The target is the immunogenic protein MPT70 from Rhodobacterales, or possibly one domain of it: MPRLPLIAAATIFSLWAPTVMAENHDEMTTLAETARDTDGYQTFHDAAERAGLIEMLTDEGPFTILAPTDAAFDNIDTDASNVLTDENTDALKALLMAHLIDGVLTKDELRAETEVTTLDGSTYTVEVDEGGEEIRIGDARVITADVAATNGTIHAIDTVLSGNGD

The starting design is an 84-residue minibinder: SDEEEELRELLRLARLYVEIQEGVLKEAFKDGERRERFIERLVRRAIERFYSQPTEGMSRRERRALFLRILNSVFEELMEEARQ

The site on the target combines hydrophobic residues (M56, F63, M97, L119), acidic ones (E60, D102, E113, D120) and a strand carrying T117. The binder meets it with helices 1 and 3. Every structure and every effect on binding described here is computed rather than measured. Each trial swaps binder residues in the parent sequence, the best design up to that point, and is judged against it.

The first trial, Y17F, removes the hydroxyl from a tyrosine that rests on the target's D120. Predicted binding is probably indistinguishable from that of the parent sequence, which is kept. Phenylalanine lies on D120 too, suggesting that the ring provides the contact.

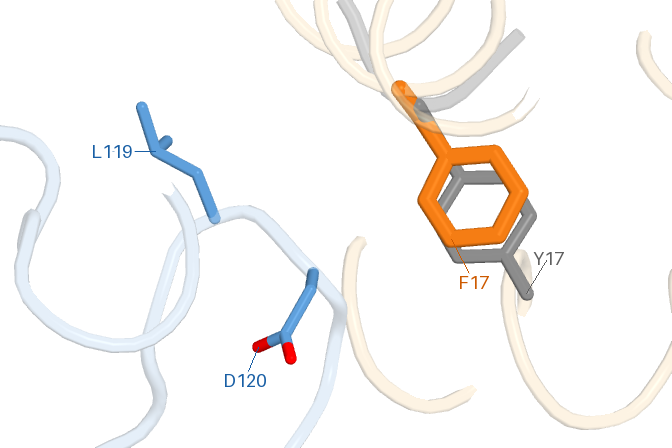
Y17F beside target L119 and D120, with the old side chain gray, the new one orange and target residues blue. Each close-up shows one of several predicted models, with close polar atoms joined by dashes; a bond that most other predictions lack is treated as absent in the text.

Trial 2 combines E19S, I20L and R61K. On the target, E19 grazes K93, I20 packs against M97, L119 and D120, and R61 lies on L105 while pairing with E113. The predicted effect is weaker binding. L20 keeps M97 but trades L119 and D120 for K93, K61 loses the salt bridge, and the binder's R15 parts from E60. Any of these losses could contribute.

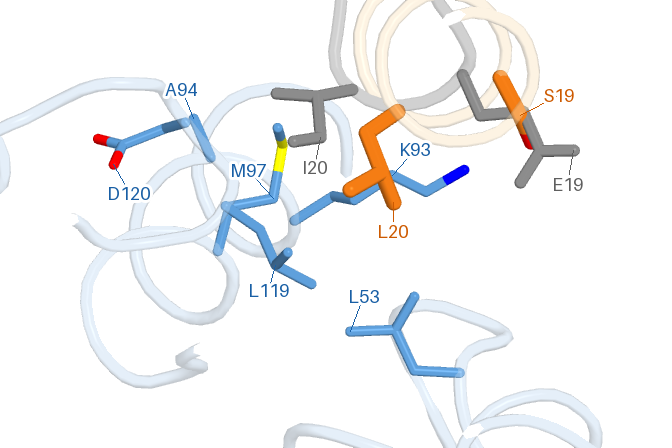
I20L and E19S near target K93, M97, L119 and D120.

Trial 3 revisits E19 and I20 with E19M and I20Y, adding A65R where alanine just reaches the target's T117. Here binding is predicted to hold, and the parent sequence stays. M19 settles on target M56 and M97, Y20 on A94, M97 and D120, and R65 pairs with E113. The binder's R69 loses its hydrogen bond to T117, so gains and losses may cancel.

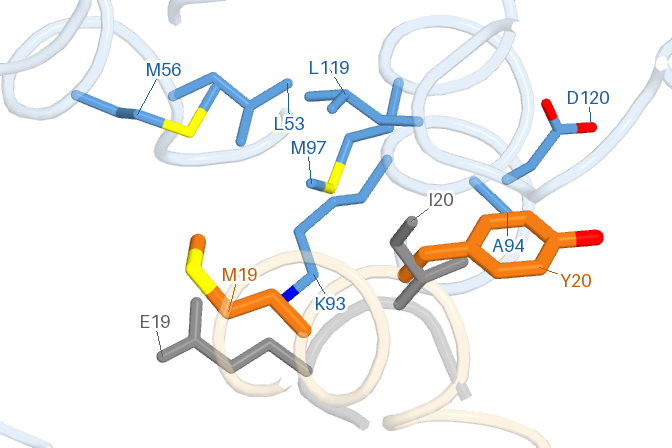
I20Y and E19M near target M56, A94, M97 and D120.

Trial 4 makes E19M, E22A and A65V, replacing glutamates that brush the target's K93 and the alanine beside its T117. This variant is expected to bind far more loosely. No reliable pose emerges, so contacts cannot explain the result, although trial 3 suggests that M19 itself is tolerable.

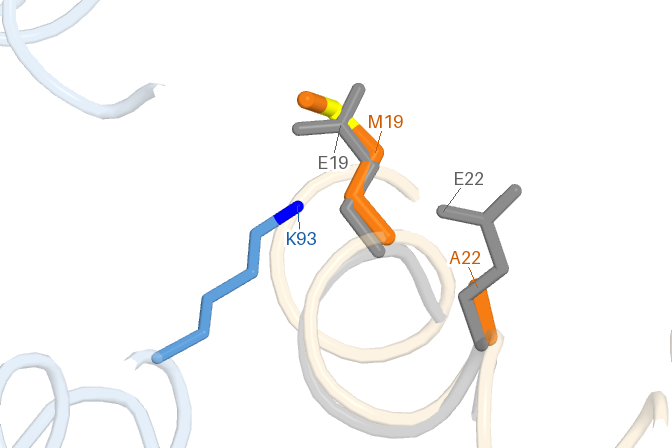
E19M and E22A near target K93, with the variant laid onto the earlier pose.

Trial 5 changes only that alanine, through A65Q. Binding is expected to weaken. Glutamine packs on the target's T117, but the binder's L68 no longer does, so the new contact may displace a more useful one.

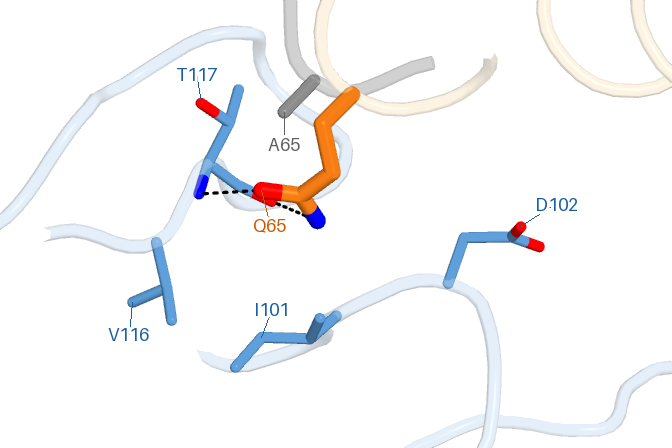
A65Q near target D102, V116 and T117.

Trial 6, L13M, replaces a leucine lying against the target's D102. The computed consequence is much weaker binding. Methionine scarcely reaches D102, and the binder's Y17 comes away from D120. Branched leucine may seat this stretch of helix better than a flexible chain can.

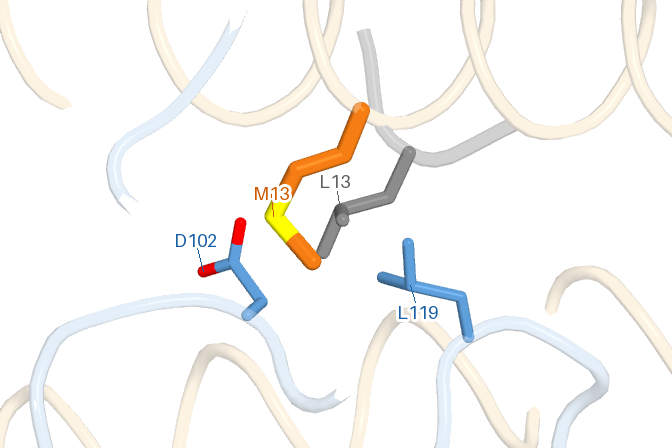
L13M near target D102 and L119.

Trial 7, L68M, makes the same exchange where leucine spans the target's T117 and L119. Modelled binding is looser than that of the parent sequence. Methionine retains only L119, while the binder's R61 gives up E113 for the backbone of target V104. Leucine's shape seems better suited to covering both neighbours.

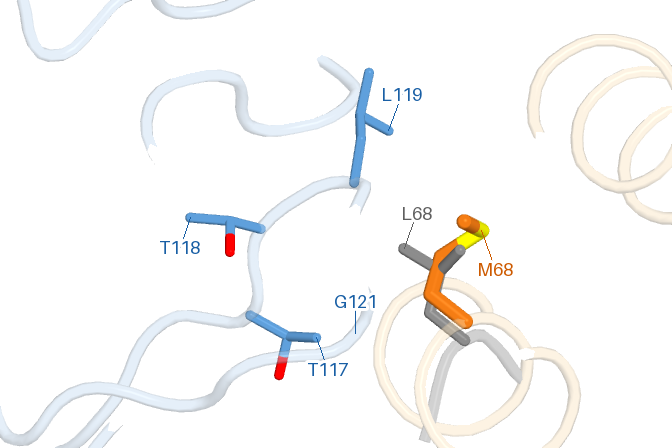
L68M near target T117 and L119.

Trial 8 introduces L16A, G23S and N72F. L16 rests on the target's M56 and F63, G23 skims its D90, and N72 skims D120 and G121. The expected effect is a steep fall in binding, with no dependable pose. Stripping hydrophobic bulk from position 16 is a plausible cause, but it is not tested alone.

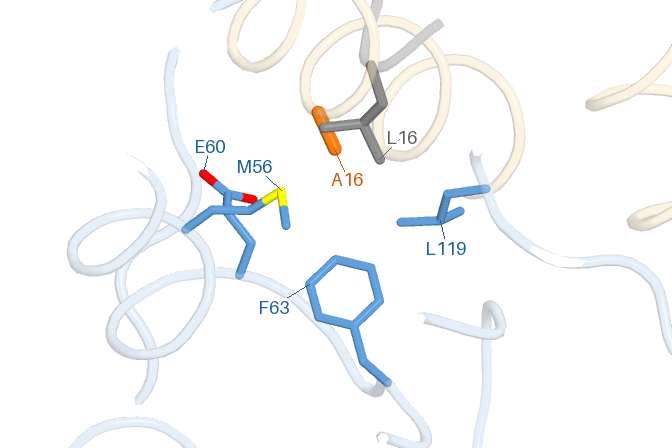
L16A near target M56, F63 and L119.

Trial 9 replaces arginines through R12H, R15W and R64M. R12 and R64 form salt bridges with the target's D102, R12 also bonds to the backbone of G61, and R15 pairs with E60 while lying on target W16. Predicted binding worsens greatly, and the pose shifts. H12 hydrogen-bonds to E60, W15 finds no lasting partner, and M64 hardly meets D102. These acids appear to need positive partners.

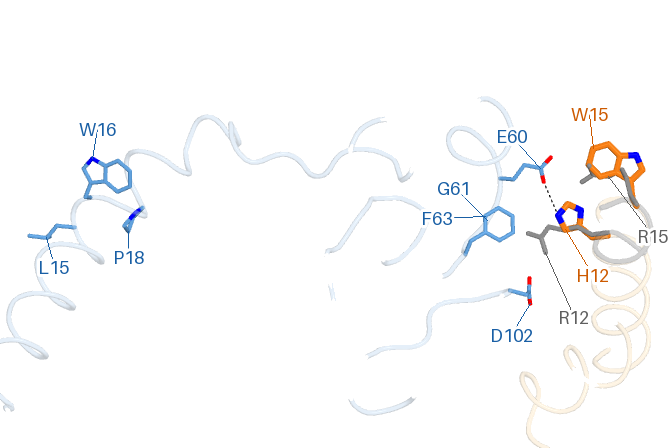
R12H and R15W near target W16, E60, G61 and D102.

Trial 10 brings R15K, E22D and A65R, at positions facing the target's E60 and W16, K93, and T117, respectively. Binding is computed to be far looser, and the model cannot place the binder with confidence. The cause is unclear, but preserving the charges at 15 and 22 does not protect this combination.

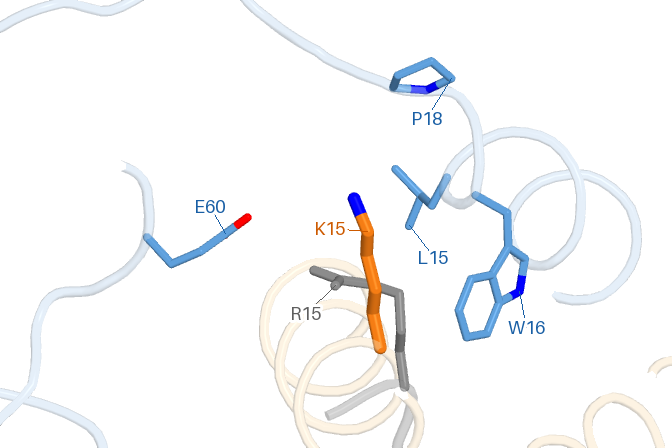
R15K near target W16 and E60.

Trial 11 combines L13F, A65E and L68T, altering the leucine on the target's D102, the alanine near T117, and the leucine on T117 and L119. Binding is expected to become much weaker, again without a trustworthy pose. This agrees with the earlier sensitivity of both leucines, though E65 also adds negative charge near an acidic surface.

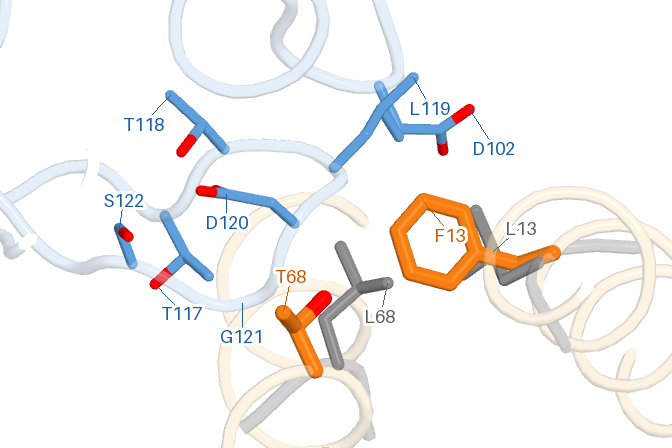
L68T and L13F near target D102, T117 and L119, with the variant laid onto the earlier pose.

Trial 12, N72R, replaces the asparagine that only grazes the target's D120 and G121. Computed binding improves, and the variant becomes the parent sequence. Arginine forms a salt bridge with D120, packs on G121, and hydrogen-bonds to S122 and the D120 backbone. Its length and hydrogen-bond donors probably engage groups that asparagine cannot reach.

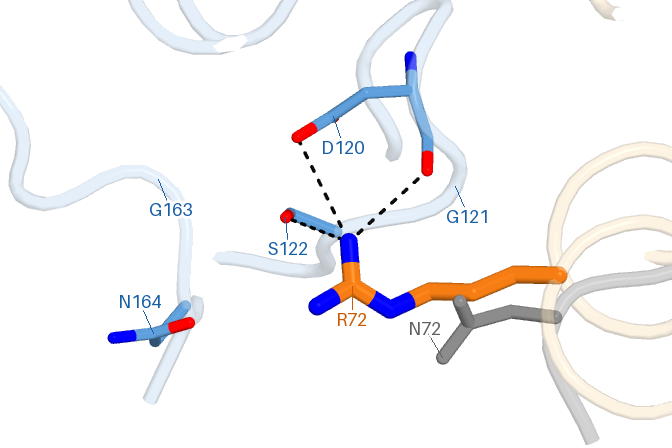
N72R near target D120, G121 and S122.

Trial 13, G23Y, puts a ring where glycine makes slight contact with the target's D90. The variant is predicted to bind more loosely than the new parent sequence. Tyrosine packs on D90 and no contact is lost, so the contacts leave the decline unexplained.

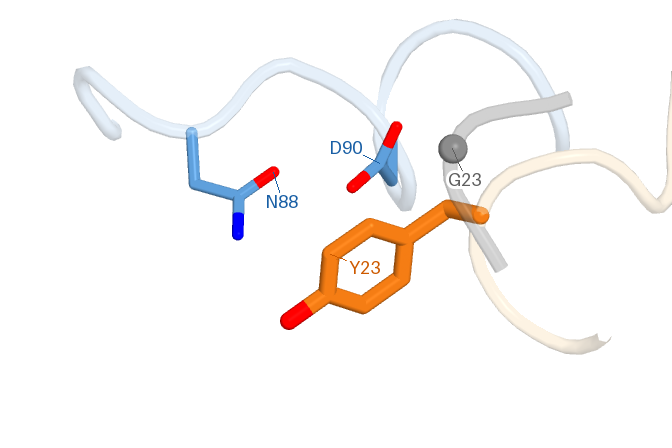
G23Y near target N88 and D90.

Trial 14, I20A, trims an isoleucine that now touches the target's M97 and L119. The predicted effect is stronger binding, and the swap is carried forward. Alanine meets M97 and D120, the binder's L16 reaches L119, and E19 forms a salt bridge with K93, although R72 loses its own with D120. Removing the branched side chain may let neighbouring residues settle better. Size alone is unlikely to be the rule, since trial 3 accommodates tyrosine here.

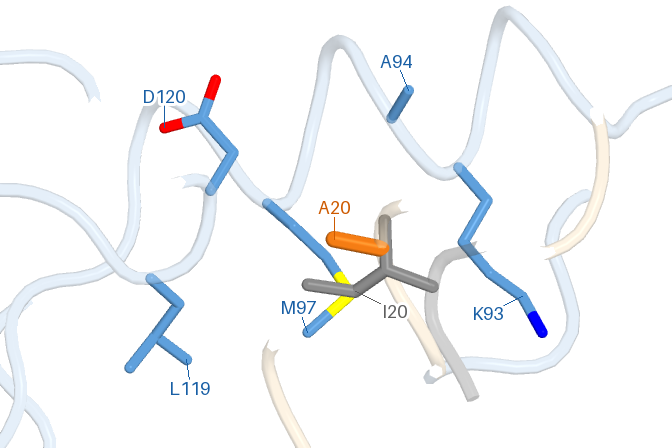
I20A near target K93, M97, L119 and D120.

Trial 15, E19D, shortens the glutamate that now pairs with the target's K93 and packs on K93 and M97. Predicted binding worsens. Aspartate leaves M97 and barely reaches K93, and the binder's A20 loses D120, though R72 regains its salt bridge. The side chain seems too short.

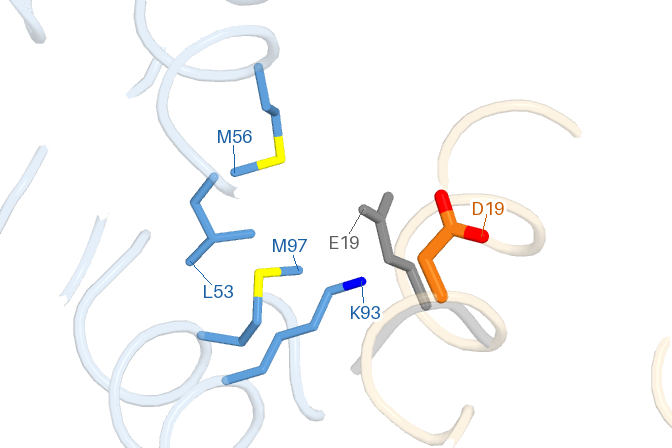
E19D near target K93 and M97.

Trial 16, E19Q, keeps the length of the same glutamate but removes its charge. Modelled binding is probably indistinguishable from that of the parent sequence, which is retained. Glutamine stays on the target's M97 without pairing with K93, and the binder's R72 again bridges to D120. Together with E19D, this suggests that reach matters more than charge.

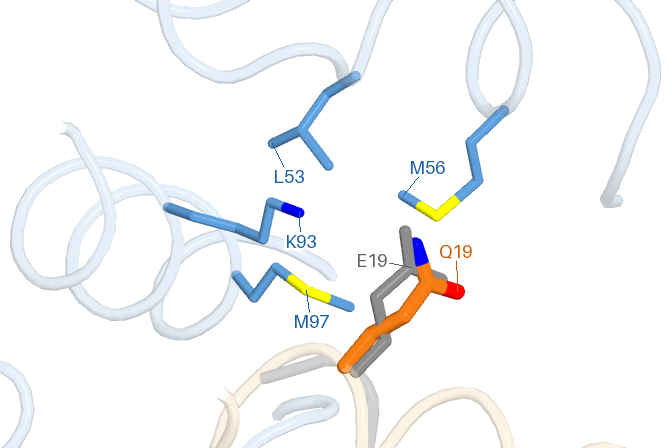
E19Q near target K93 and M97.

Trial 17 combines L16Y, Y17F and E19M. On the target, L16 covers M56, F63 and L119, Y17 rests on D120, and E19 engages K93 and M97. Binding is expected to strengthen, and all three swaps enter the parent sequence. Y16 keeps the hydrophobic contacts and adds a hydrogen bond to E60, F17 extends to G121, and M19 lightly touches L53, M56, K93 and M97. Tyrosine plausibly suits a greasy patch with an acidic rim, but no variant isolates its contribution.

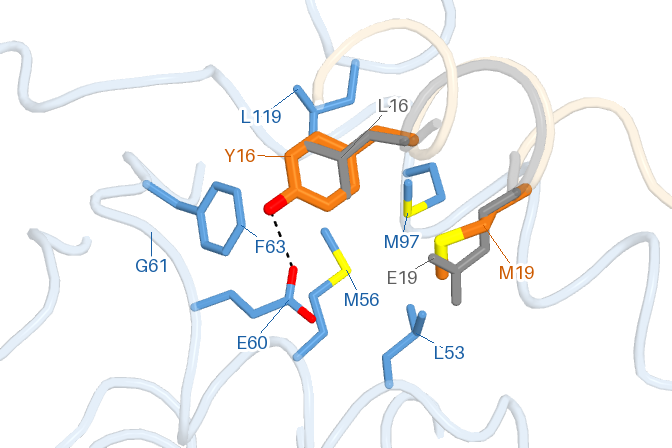
L16Y and E19M near target M56, E60, F63, M97 and L119.

Trial 18 makes L13P, A65N and R72H. L13 lies on the target's D102, A65 is close to T117, and R72 packs on G121 while hydrogen-bonding to S122 and the backbones of D120 and N164. Modelled binding worsens and the pose moves, so these swaps are dropped. P13 scarcely touches D102, N65 packs on T117, and H72 keeps only G121. Both the lost hydrogen bonds and a proline within helix 1 could contribute.

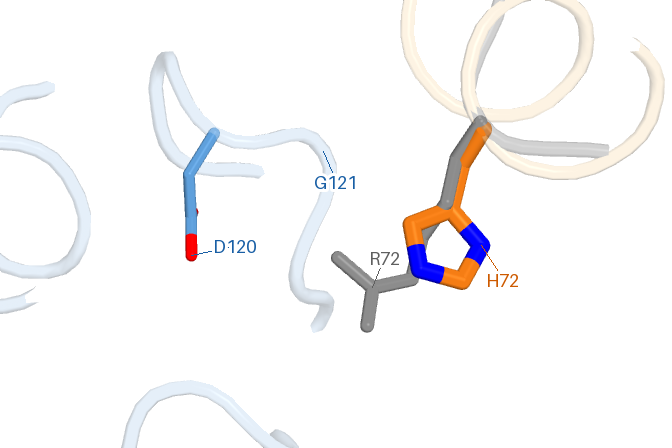
R72H near target D120 and G121, with the old binder laid onto the new pose.

The best design overall comes from trial 17 and carries L16Y, Y17F, E19M, I20A and N72R. It is predicted to bind far better than the start, with a confidently modelled interface: SDEEEELRELLRLARYFVMAQEGVLKEAFKDGERRERFIERLVRRAIERFYSQPTEGMSRRERRALFLRILRSVFEELMEEARQ

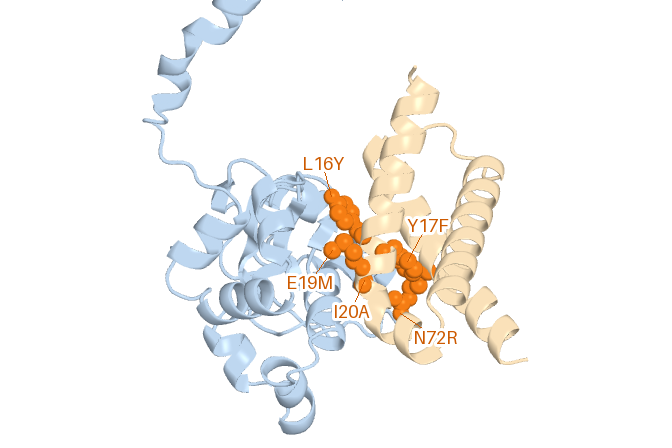
The final complex, with the target pale blue, the binder pale orange and side chains that differ from the start as orange spheres.

Against this target, the predictions favor a hydrophobic core surrounded by positive charges. In the core, binder position 16 suits a large side chain over target M56, F63 and L119, with tyrosine also reaching E60. Position 17 takes an aromatic ring against D120, position 20 does better with alanine than isoleucine beside M97, and position 19 suits a long side chain, charged or not. Leucine is preferred at 13, against D102, and at 68, across T117 and L119.

Around the core, the favored design has arginines at 12 and 64 for the target's D102, at 15 for E60, at 61 for E113, and at 69 for T117. Arginine at 72, the only one of these supported by an isolated swap, bonds to the target around D120 and S122. The binder's E22 and K26 pair with target K93 and D90. The predictions argue against replacing the arginines as a group, methionine at 13 or 68, aspartate at 19, tyrosine at 23 and glutamine at 65, the last two despite the packing they add.